Engineer: This site mixes greasy side chains on exposed strands with an aspartate and bare backbone groups, so a binder has to cover the first without stranding the second. The target is the CRISPR-associated endoribonuclease Cas2 from the TACK group of archaea, and the binder is a nanobody, numbered sequentially along its chain.

The target sequence is: MQYILVYDVSEDDVRNKLRRLLEDYGAKRIQYSAFTAELEEPQLMEIMQKAERLLRGVNGSLIAIPVCSKDESKRISIGRRMEETTVF

The starting nanobody is: EVQLVESGGGLVQAGGSLRLFCAASGFTVSRYYMAWLRQAPGKRREWVALILPSGNTVYADSVKDRFTISRDNAKNTVSLQMNSLKPEDTAIYFCARIESYNNWLWGQGTQVTVSS

Co-folded model of the target and the binder:
Amino acid sequence: MQYILVYDVSEDDVRNKLRRLLEDYGAKRIQYSAFTAELEEPQLMEIMQKAERLLRGVNGSLIAIPVCSKDESKRISIGRRMEETTVF
Amino acid sequence: EVQLVESGGGLVQAGGSLRLFCAASGFTVSRYYMAWLRQAPGKRREWVALILPSGNTVYADSVKDRFTISRDNAKNTVSLQMNSLKPEDTAIYFCARIESYNNWLWGQGTQVTVSS
């Protein structure tokens, strides 16, 4: 599945480690602090787990956004279900 | 209570412009990744634009250079300016707050219809 991976980290050292982490999984930069990658769910979980360790004790975060594909029959819902209304 | 309410949707002709608003209550928008997403009939919800706590912005390729996400910290709102609208931009647009990859808060959405 295609993901957009975005981080917001003020500390240069941690930001560089996060960038390297993403690049090690084949992510490509598309914008400042934003990367795209083709990942399976286990790879995404590994990235998030490693990122959590890098971010421990610092101001910053990493998020993953699945890119919608019209041919994708499986989906990974990222986000907590809140008061959901019917979507068409 | 934590809530997101979208507004500003409507019917507009192709080539036109529209501005969407997302009013947040119960939290400060500048502390979170805030996003706009959209869902066309019979399609999956897709990401459109993102604004980071730092103020940096990220856009999907399909809307880059036409759409602008912004926020007003004094009003605690997030906006989406949509220019050069196309019929394929027709969708329900949702505002979202992102805490983590699996922890999102959604509004109810606002309908945008672009006629040719």
């Amino acid at each position: 599945m295609q993901y957009i991976l975005v981080y917001d980290v003020s500390e240069d050292d941690v930001r560089n480690k996060l960038r390297r982490l993403l690049e090690d999984y084949g992510a490509k930069r598309i914008q400042y602090s934003a990367f795209t990658a083709e990942l399976e769910e286990p790879q995404l979980m590994e990235i998030m787990q490693k990122a959590e360790r890098l971010l421990r004790g610092v101001n910053g975060s990493l998020i993953a956004i699945p890119v919608c594909s019209k041919d994708e029959s499986k989906r990974i819902s990222i986000g907590r279900r809140m008061e959901e209304t019917t979507v068409f | 209570e934590v809530q997101l309410v979208e507004s500003g949707g409507g019917l507009v002709q192709a080539g036109g412009s529209l501005r969407l608003f997302c009013a947040a209550s119960g939290f400060t928008v500048s502390r979170y990744y805030m996003a706009w997403l959209r869902q066309a009939p019979g399609k999956r919800r897709e990401w459109v634009a993102l604004i980071l706590p730092s103020g940096n912005t990220v856009y999907a390729d399909s809307v880059k250079d036409r759409f602008t996400i912004s926020r007003d910290n004094a009003k605690n709102t997030v906006s989406l300016q949509m220019n050069s609208l196309k019929p394929e931009d027709t969708a329900i647009y949702f505002c979202a707050r992102i805490e983590s990859y699996n922890n999102w808060l959604w509004g109810q959405g606002t309908q945008v219809t672009v006629s040719s």

Analyst: All structures here are models, and the effects on binding are estimates that no experiment has tested. Every replacement is in the binder and is judged against the reference, the best design so far.

Engineer: In CDR3, Y101 rests on the target's M45 and A64. Does Y101R enhance binding?

Analyst: No, predicted binding is essentially unaltered, so the starting design remains the reference. The binder shifts and the arginine finds no lasting partner, which suggests the tyrosine contributes little in this pose.

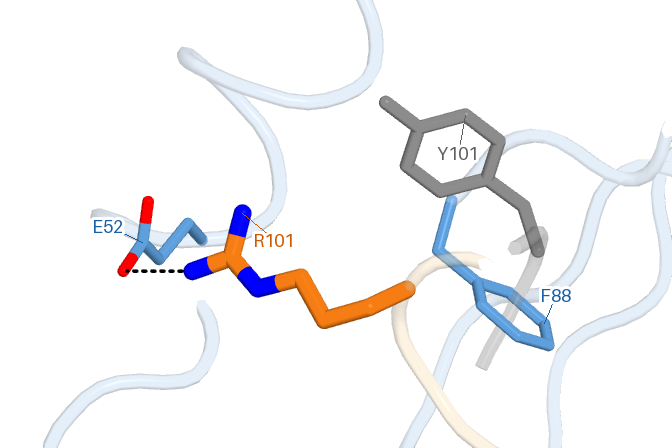
Y101R near target E52 and F88, with the old binder laid onto the new pose; close-ups show old side chains gray, new ones orange and target residues blue. Each close-up shows one of several predicted models, with close polar atoms joined by dashes; the discussion ignores those that don't recur across predictions.

Engineer: In CDR1, Y33 covers the target's V6, D8 and I63 and hydrogen-bonds to S61 and the D8 backbone. S54 in CDR2 also hydrogen-bonds to D8. How does Y33R with S54Y compare?

Analyst: It probably underperforms the reference. No reliable pose emerges. Both replacements disturb partners of target D8, so either could be responsible.

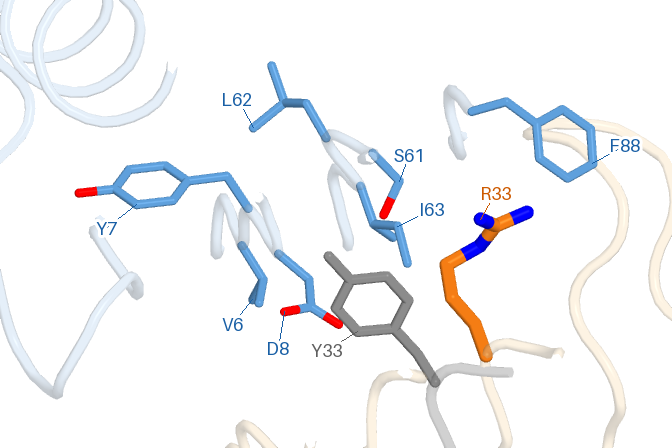
Y33R beside target V6, D8, S61 and I63.

Engineer: L50 in CDR2 lies against the target's V6 and I65. Does L50V favour binding or disfavour it?

Analyst: The prediction favours it, and this design becomes the reference. Valine only grazes target I65, and the binder resettles, its framework R44 exchanging target S73 for K70. A shorter side chain may let the surfaces fit together better, though the contacts don't establish that.

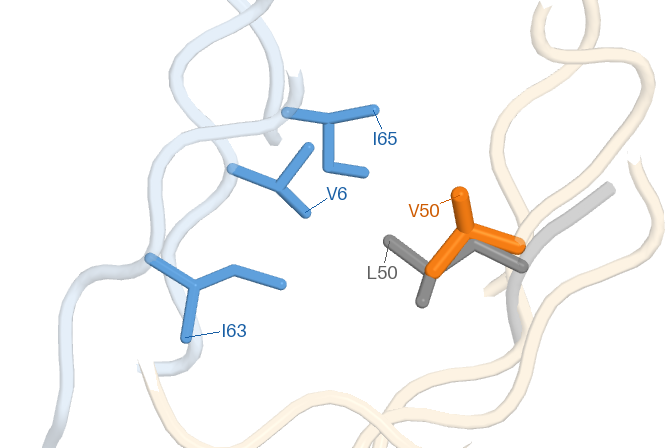
L50V with target V6, I63 and I65.

Engineer: N56 in CDR2 now just brushes the target's S33. Is binding enhanced by N56F?

Analyst: No, it is predicted to diminish. The ring reaches target Y32, but the pose moves and the binder's R44 leaves target K70. The added aromatic contact apparently doesn't repay the rearrangement.

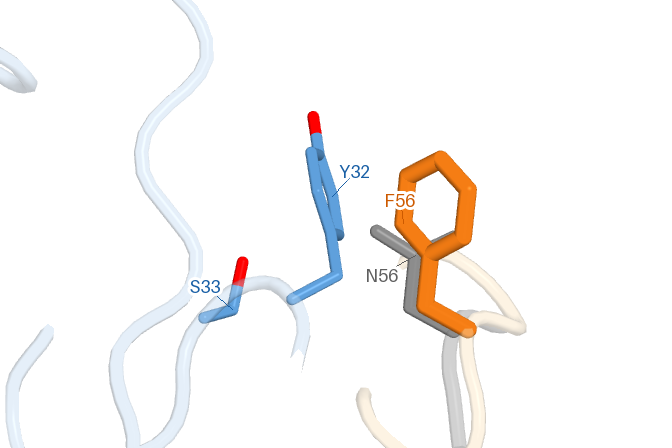
N56F beside target Y32 and S33.

Engineer: I98 in CDR3 sits on the target's I63 and I65. How do you rate I98L?

Analyst: It probably matches the reference, which stays. Leucine keeps both partners, while a shift in pose trades contacts elsewhere. This hydrophobic patch seems to accept either isomer.

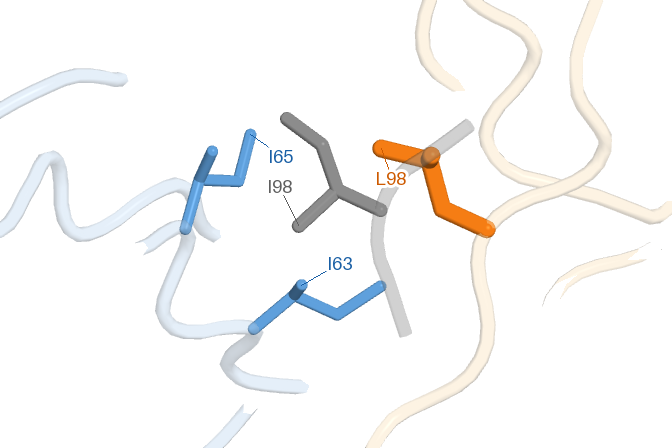
I98L against target I63 and I65.

Engineer: S54 hydrogen-bonds to the target's D8, through its backbone as well as its side chain. Which way does S54Q push binding?

Analyst: The models disfavour it. Glutamine keeps the backbone bond, but its side chain merely leans on D8. Serine's short reach likely places a hydroxyl where the longer amide cannot bond.

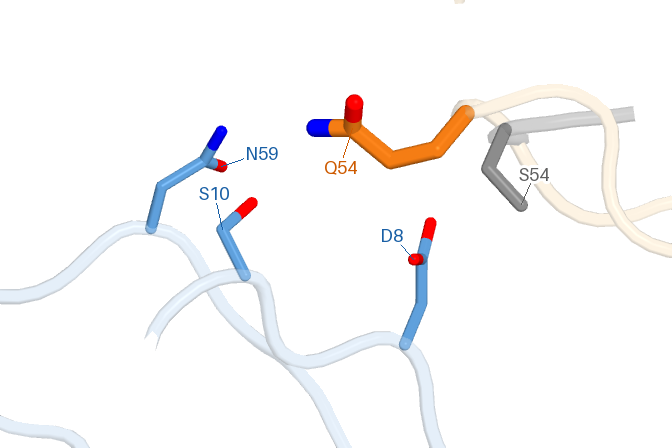
S54Q near target D8, S10 and N59.

Engineer: P53 in CDR2 rests against the target's D8, and I98 against I63 and I65. Does P53A with I98L enhance binding?

Analyst: No, the pair is expected to diminish it. Alanine hardly reaches D8, leucine keeps only I63, and the binder's R44 loses target C68 and K70. Since I98L alone is neutral, suspicion falls on P53A or the combination.

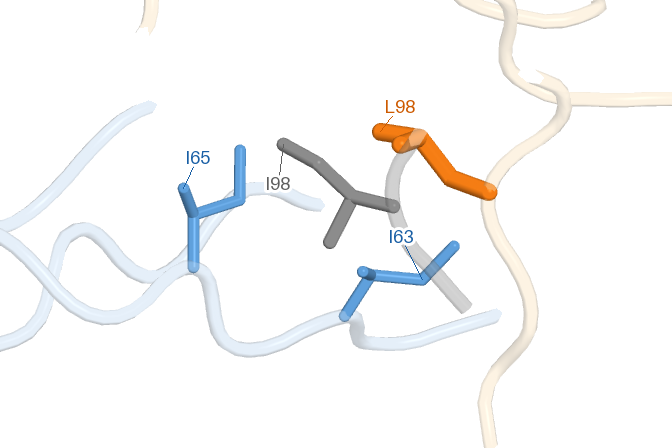
I98L, from the paired design, with target I63 and I65.

Engineer: Take Y33S alone, at the tyrosine spanning the target's V6, D8, S61 and I63. How does it compare?

Analyst: It probably underperforms the reference. Serine just skims I63, and the shifted binder loses contacts with target Q31, I65 and K70. A small hydroxyl-bearing residue seems unable to fill the ring's space.

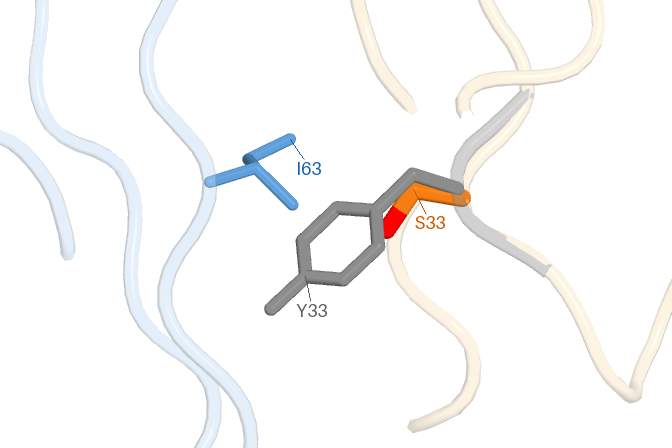
Y33S near target I63, with the old binder laid onto the new pose.

Engineer: And P53A by itself, at the proline touching the target's D8: favourable or unfavourable?

Analyst: Unfavourable, by prediction. Alanine again makes only glancing contact with D8. Proline may both supply packing and stiffen the loop that presents the binder's S54.

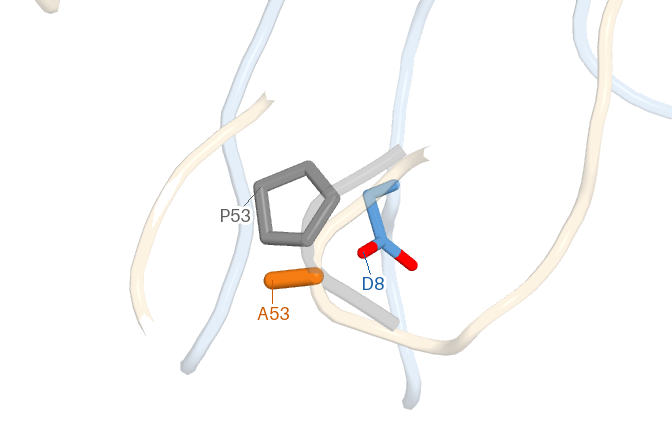
P53A beside target D8.

Engineer: In CDR2, L52 contacts the target's V6 and D8, while T57 grazes Q31. Is binding enhanced by L52H with T57V?

Analyst: No, predicted binding is greatly diminished. The complex has no dependable pose. Histidine's rigid ring may fit poorly between V6 and D8, but I can't separate that from the loss of threonine's hydroxyl.

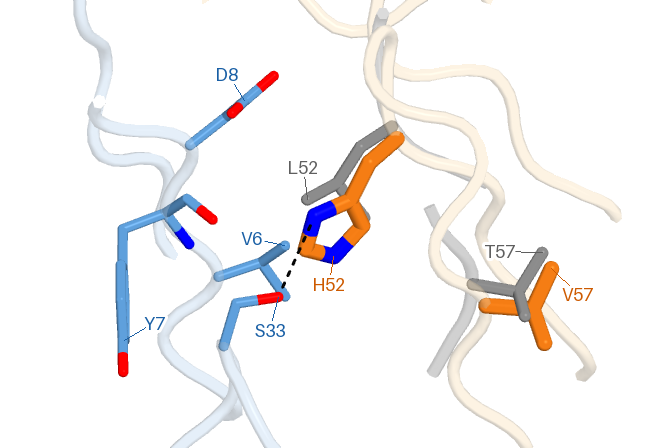
L52H and T57V with target V6, Y7, D8 and S33.

Engineer: Evaluate Y33R with P53V. Both original residues touch the target's D8, and the tyrosine also covers V6 and I63.

Analyst: It probably falls far below the reference. The models settle on no convincing arrangement. Other replacements at each position are already costly on their own, so both may contribute.

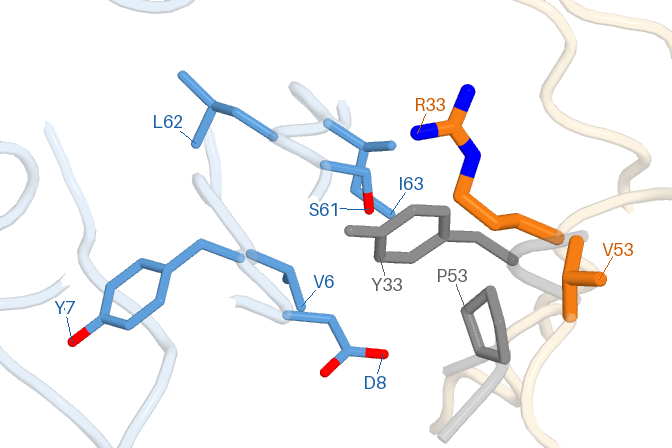
Y33R and P53V near target V6, D8, S61 and I63.

Engineer: Next is L52R with E99Q. The leucine lies on the target's V6 and D8, and E99 in CDR3 has no persistent contact. Does the pair favour binding?

Analyst: It does in the prediction, and it becomes the reference. R52 keeps V6 and D8 and hydrogen-bonds to the target backbone at Y7, Y32 and S33, while Q99 brushes I63. In the shifted pose, the binder's S100 bonds backbone to backbone with target A64, and Y101 moves from target M45 to M48. Arginine plausibly suits this spot because its stem packs while its tip donates to carbonyls, but removing the glutamate's charge may help too.

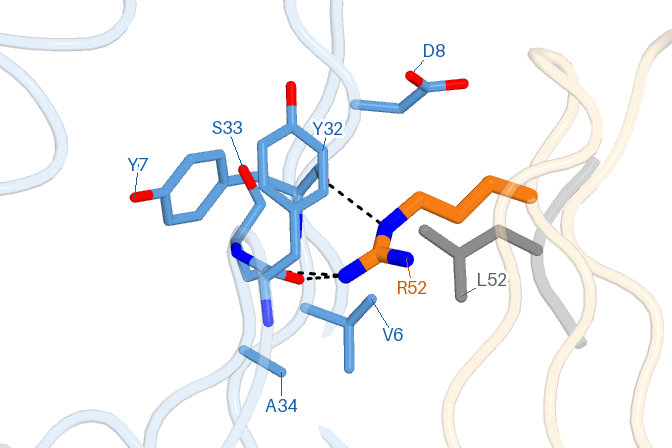
L52R among target V6, Y7, D8, Y32 and S33.

Engineer: Y33 now packs against the target's V6, Y7, D8, S61 and I63, with its hydrogen bonds intact. Does Y33K enhance binding?

Analyst: No, it is predicted to diminish it sharply. No credible pose remains. Despite the nearby aspartate, a flexible, charged chain is likely a poor substitute for a flat ring over V6 and I63.

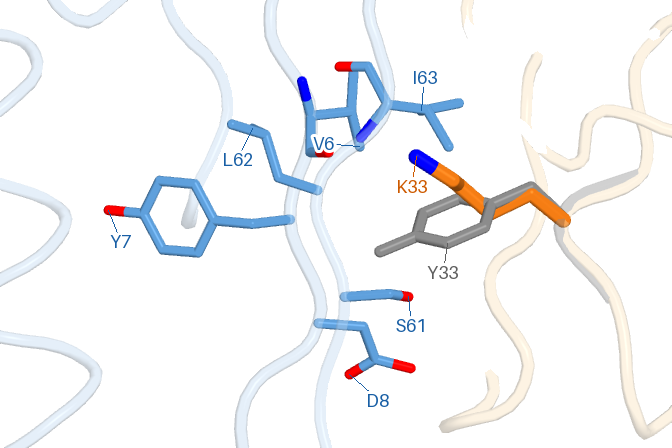
Y33K near target V6, D8, S61 and I63, with the variant laid onto the earlier design's pose.

Engineer: How about Y33V with S100P? That changes the same tyrosine, plus the serine whose backbone pairs with the target's A64.

Analyst: It probably underperforms the reference by a wide margin. The binder's placement becomes uncertain. Valine lacks the ring's reach and proline has no backbone NH to donate, so either could explain it.

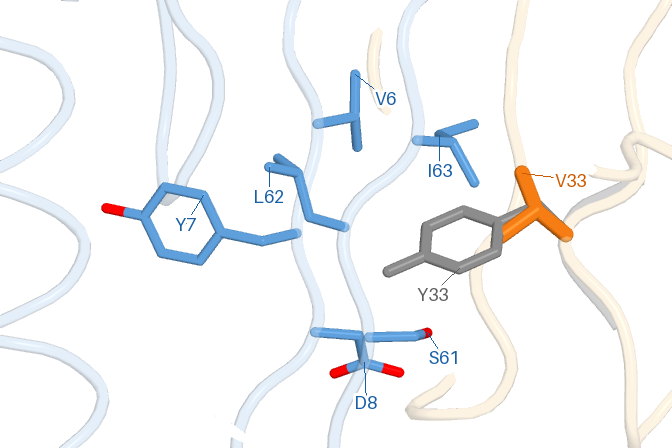
Y33V near target V6, D8 and I63, with the variant laid onto the earlier design's pose.

Engineer: R52 bonds to the target backbone at Y7, Y32 and S33, whereas N102 in CDR3 has no stable partner. Does R52E with N102S favour binding or disfavour it?

Analyst: The models strongly disfavour it. They give no trustworthy pose. Glutamate cannot donate to carbonyls and would bring negative charge beside target D8, making it the likelier cause, though N102S isn't isolated.

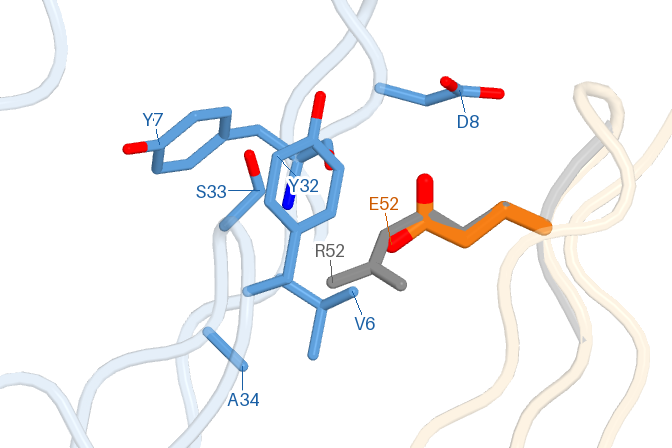
R52E near target Y7, D8, Y32 and S33, with the variant laid onto the earlier design's pose.

Engineer: Y101 currently sits against the target's L44, M48 and A64. Is binding enhanced by Y101F?

Analyst: No, predicted binding drops steeply. The ring lies on M45 and A64 instead, and the binder's S100 loses its backbone bond to A64. The hydroxyl may help position the ring, although no hydrogen bond from it is apparent. The earlier tolerance of arginine belongs to a pose without that S100 bond.

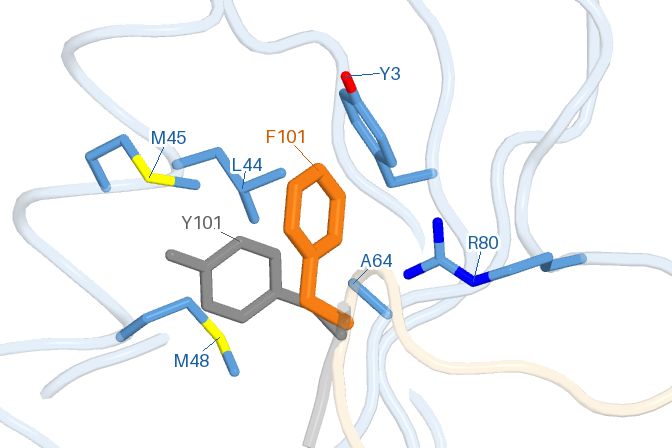
Y101F among target L44, M45, M48 and A64.

Engineer: Evaluate Y33F. The tyrosine covers the target's V6, Y7, D8, S61 and I63 and hydrogen-bonds to S61 and the D8 backbone.

Analyst: It probably outperforms the reference, and takes its place. Phenylalanine keeps all the packing without the hydrogen bonds. Given the smaller and charged replacements, I infer that the ring is what matters; the hydroxyl's bonds may not repay the cost of removing it from water.

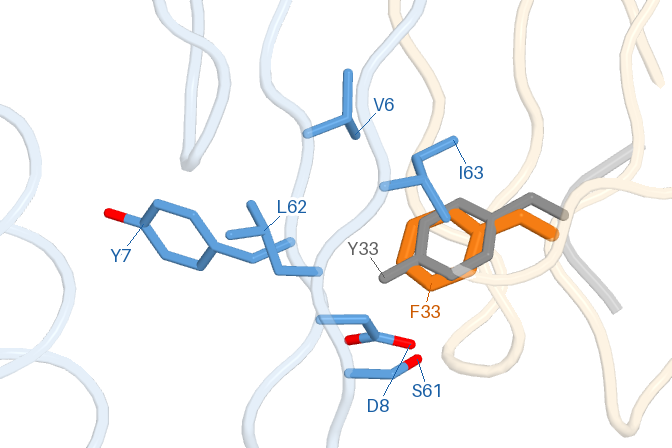
Y33F against target V6, Y7, D8, S61 and I63.

Engineer: Consider R52I with Y59E, both in CDR2. The arginine packs on the target's V6, D8 and S33 and bonds to nearby backbone, while Y59 bonds through its own backbone to Q31. Favourable or unfavourable?

Analyst: Strongly unfavourable, by prediction. Isoleucine retains only packing on D8, and the pose slips, breaking the bond from binder S100 to target A64. E59 keeps the Q31 bond, which points toward the loss of arginine, though the added charge could also matter.

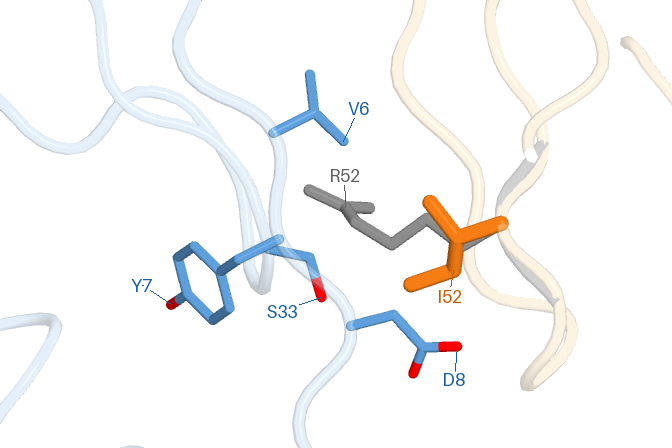
R52I near target V6, Y7, D8 and S33, with the old binder laid onto the new pose.

Engineer: Does Y101L enhance binding, where the tyrosine meets the target's L44, M48 and A64?

Analyst: No, it is expected to be much diminished. Leucine only skims target Y3, L44, M45 and A64, and the binder's S100 again loses its backbone bond. As with phenylalanine, hydrophobicity alone seems insufficient to hold CDR3 in this position.

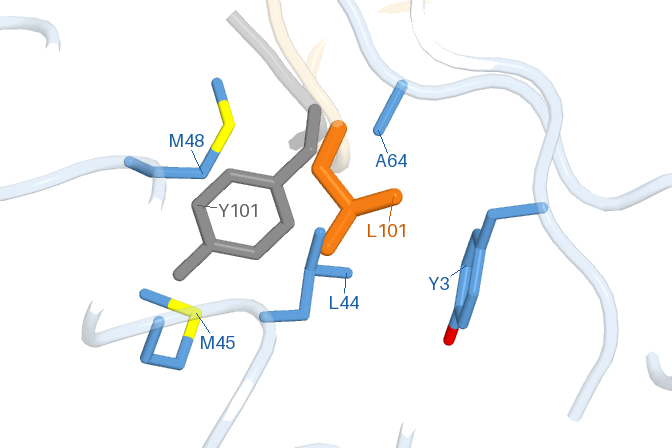
Y101L near target Y3, L44, M45, M48 and A64.

Engineer: Which design is best overall?

Analyst: The one carrying Y33F, L50V, L52R and E99Q. It is predicted to bind far better than the start, with a confidently modelled interface.

Its sequence is: EVQLVESGGGLVQAGGSLRLFCAASGFTVSRYFMAWLRQAPGKRREWVAVIRPSGNTVYADSVKDRFTISRDNAKNTVSLQMNSLKPEDTAIYFCARIQSYNNWLWGQGTQVTVSS

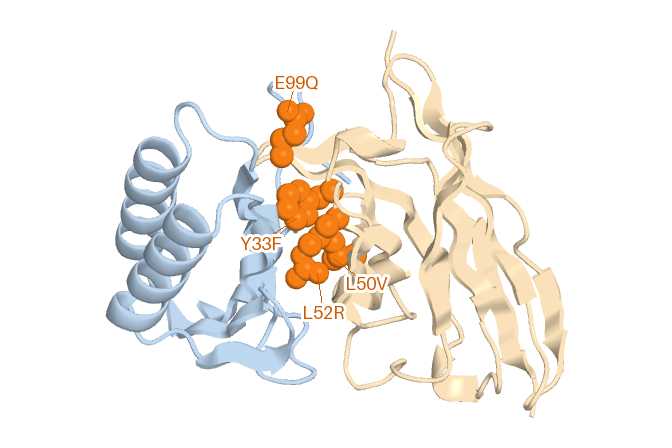
The final complex, with the target pale blue, the binder pale orange and side chains that differ from the start as orange spheres.

Engineer: So what does this target want from a binder?

Analyst: The predictions favour an aromatic ring at binder position 33, preferably phenylalanine, over the target's V6 and I63. Around target D8, they favour arginine at 52 reaching the backbone, proline at 53 and serine at 54, with valine preferred to leucine at 50. In CDR3, they favour an aliphatic residue at 98 on target I63 and I65, the backbone pairing of S100 with target A64, and tyrosine at 101 beside the target's helix. Glutamine at 99 accompanies the gain, with its own share unresolved.

They argue against small or charged residues at 33, a longer side chain at 54, phenylalanine at 56 and, once CDR3 pairs with the target strand, phenylalanine or leucine at 101. Acidic or purely hydrophobic replacements for R52 also look unfavourable, though that evidence comes from paired changes.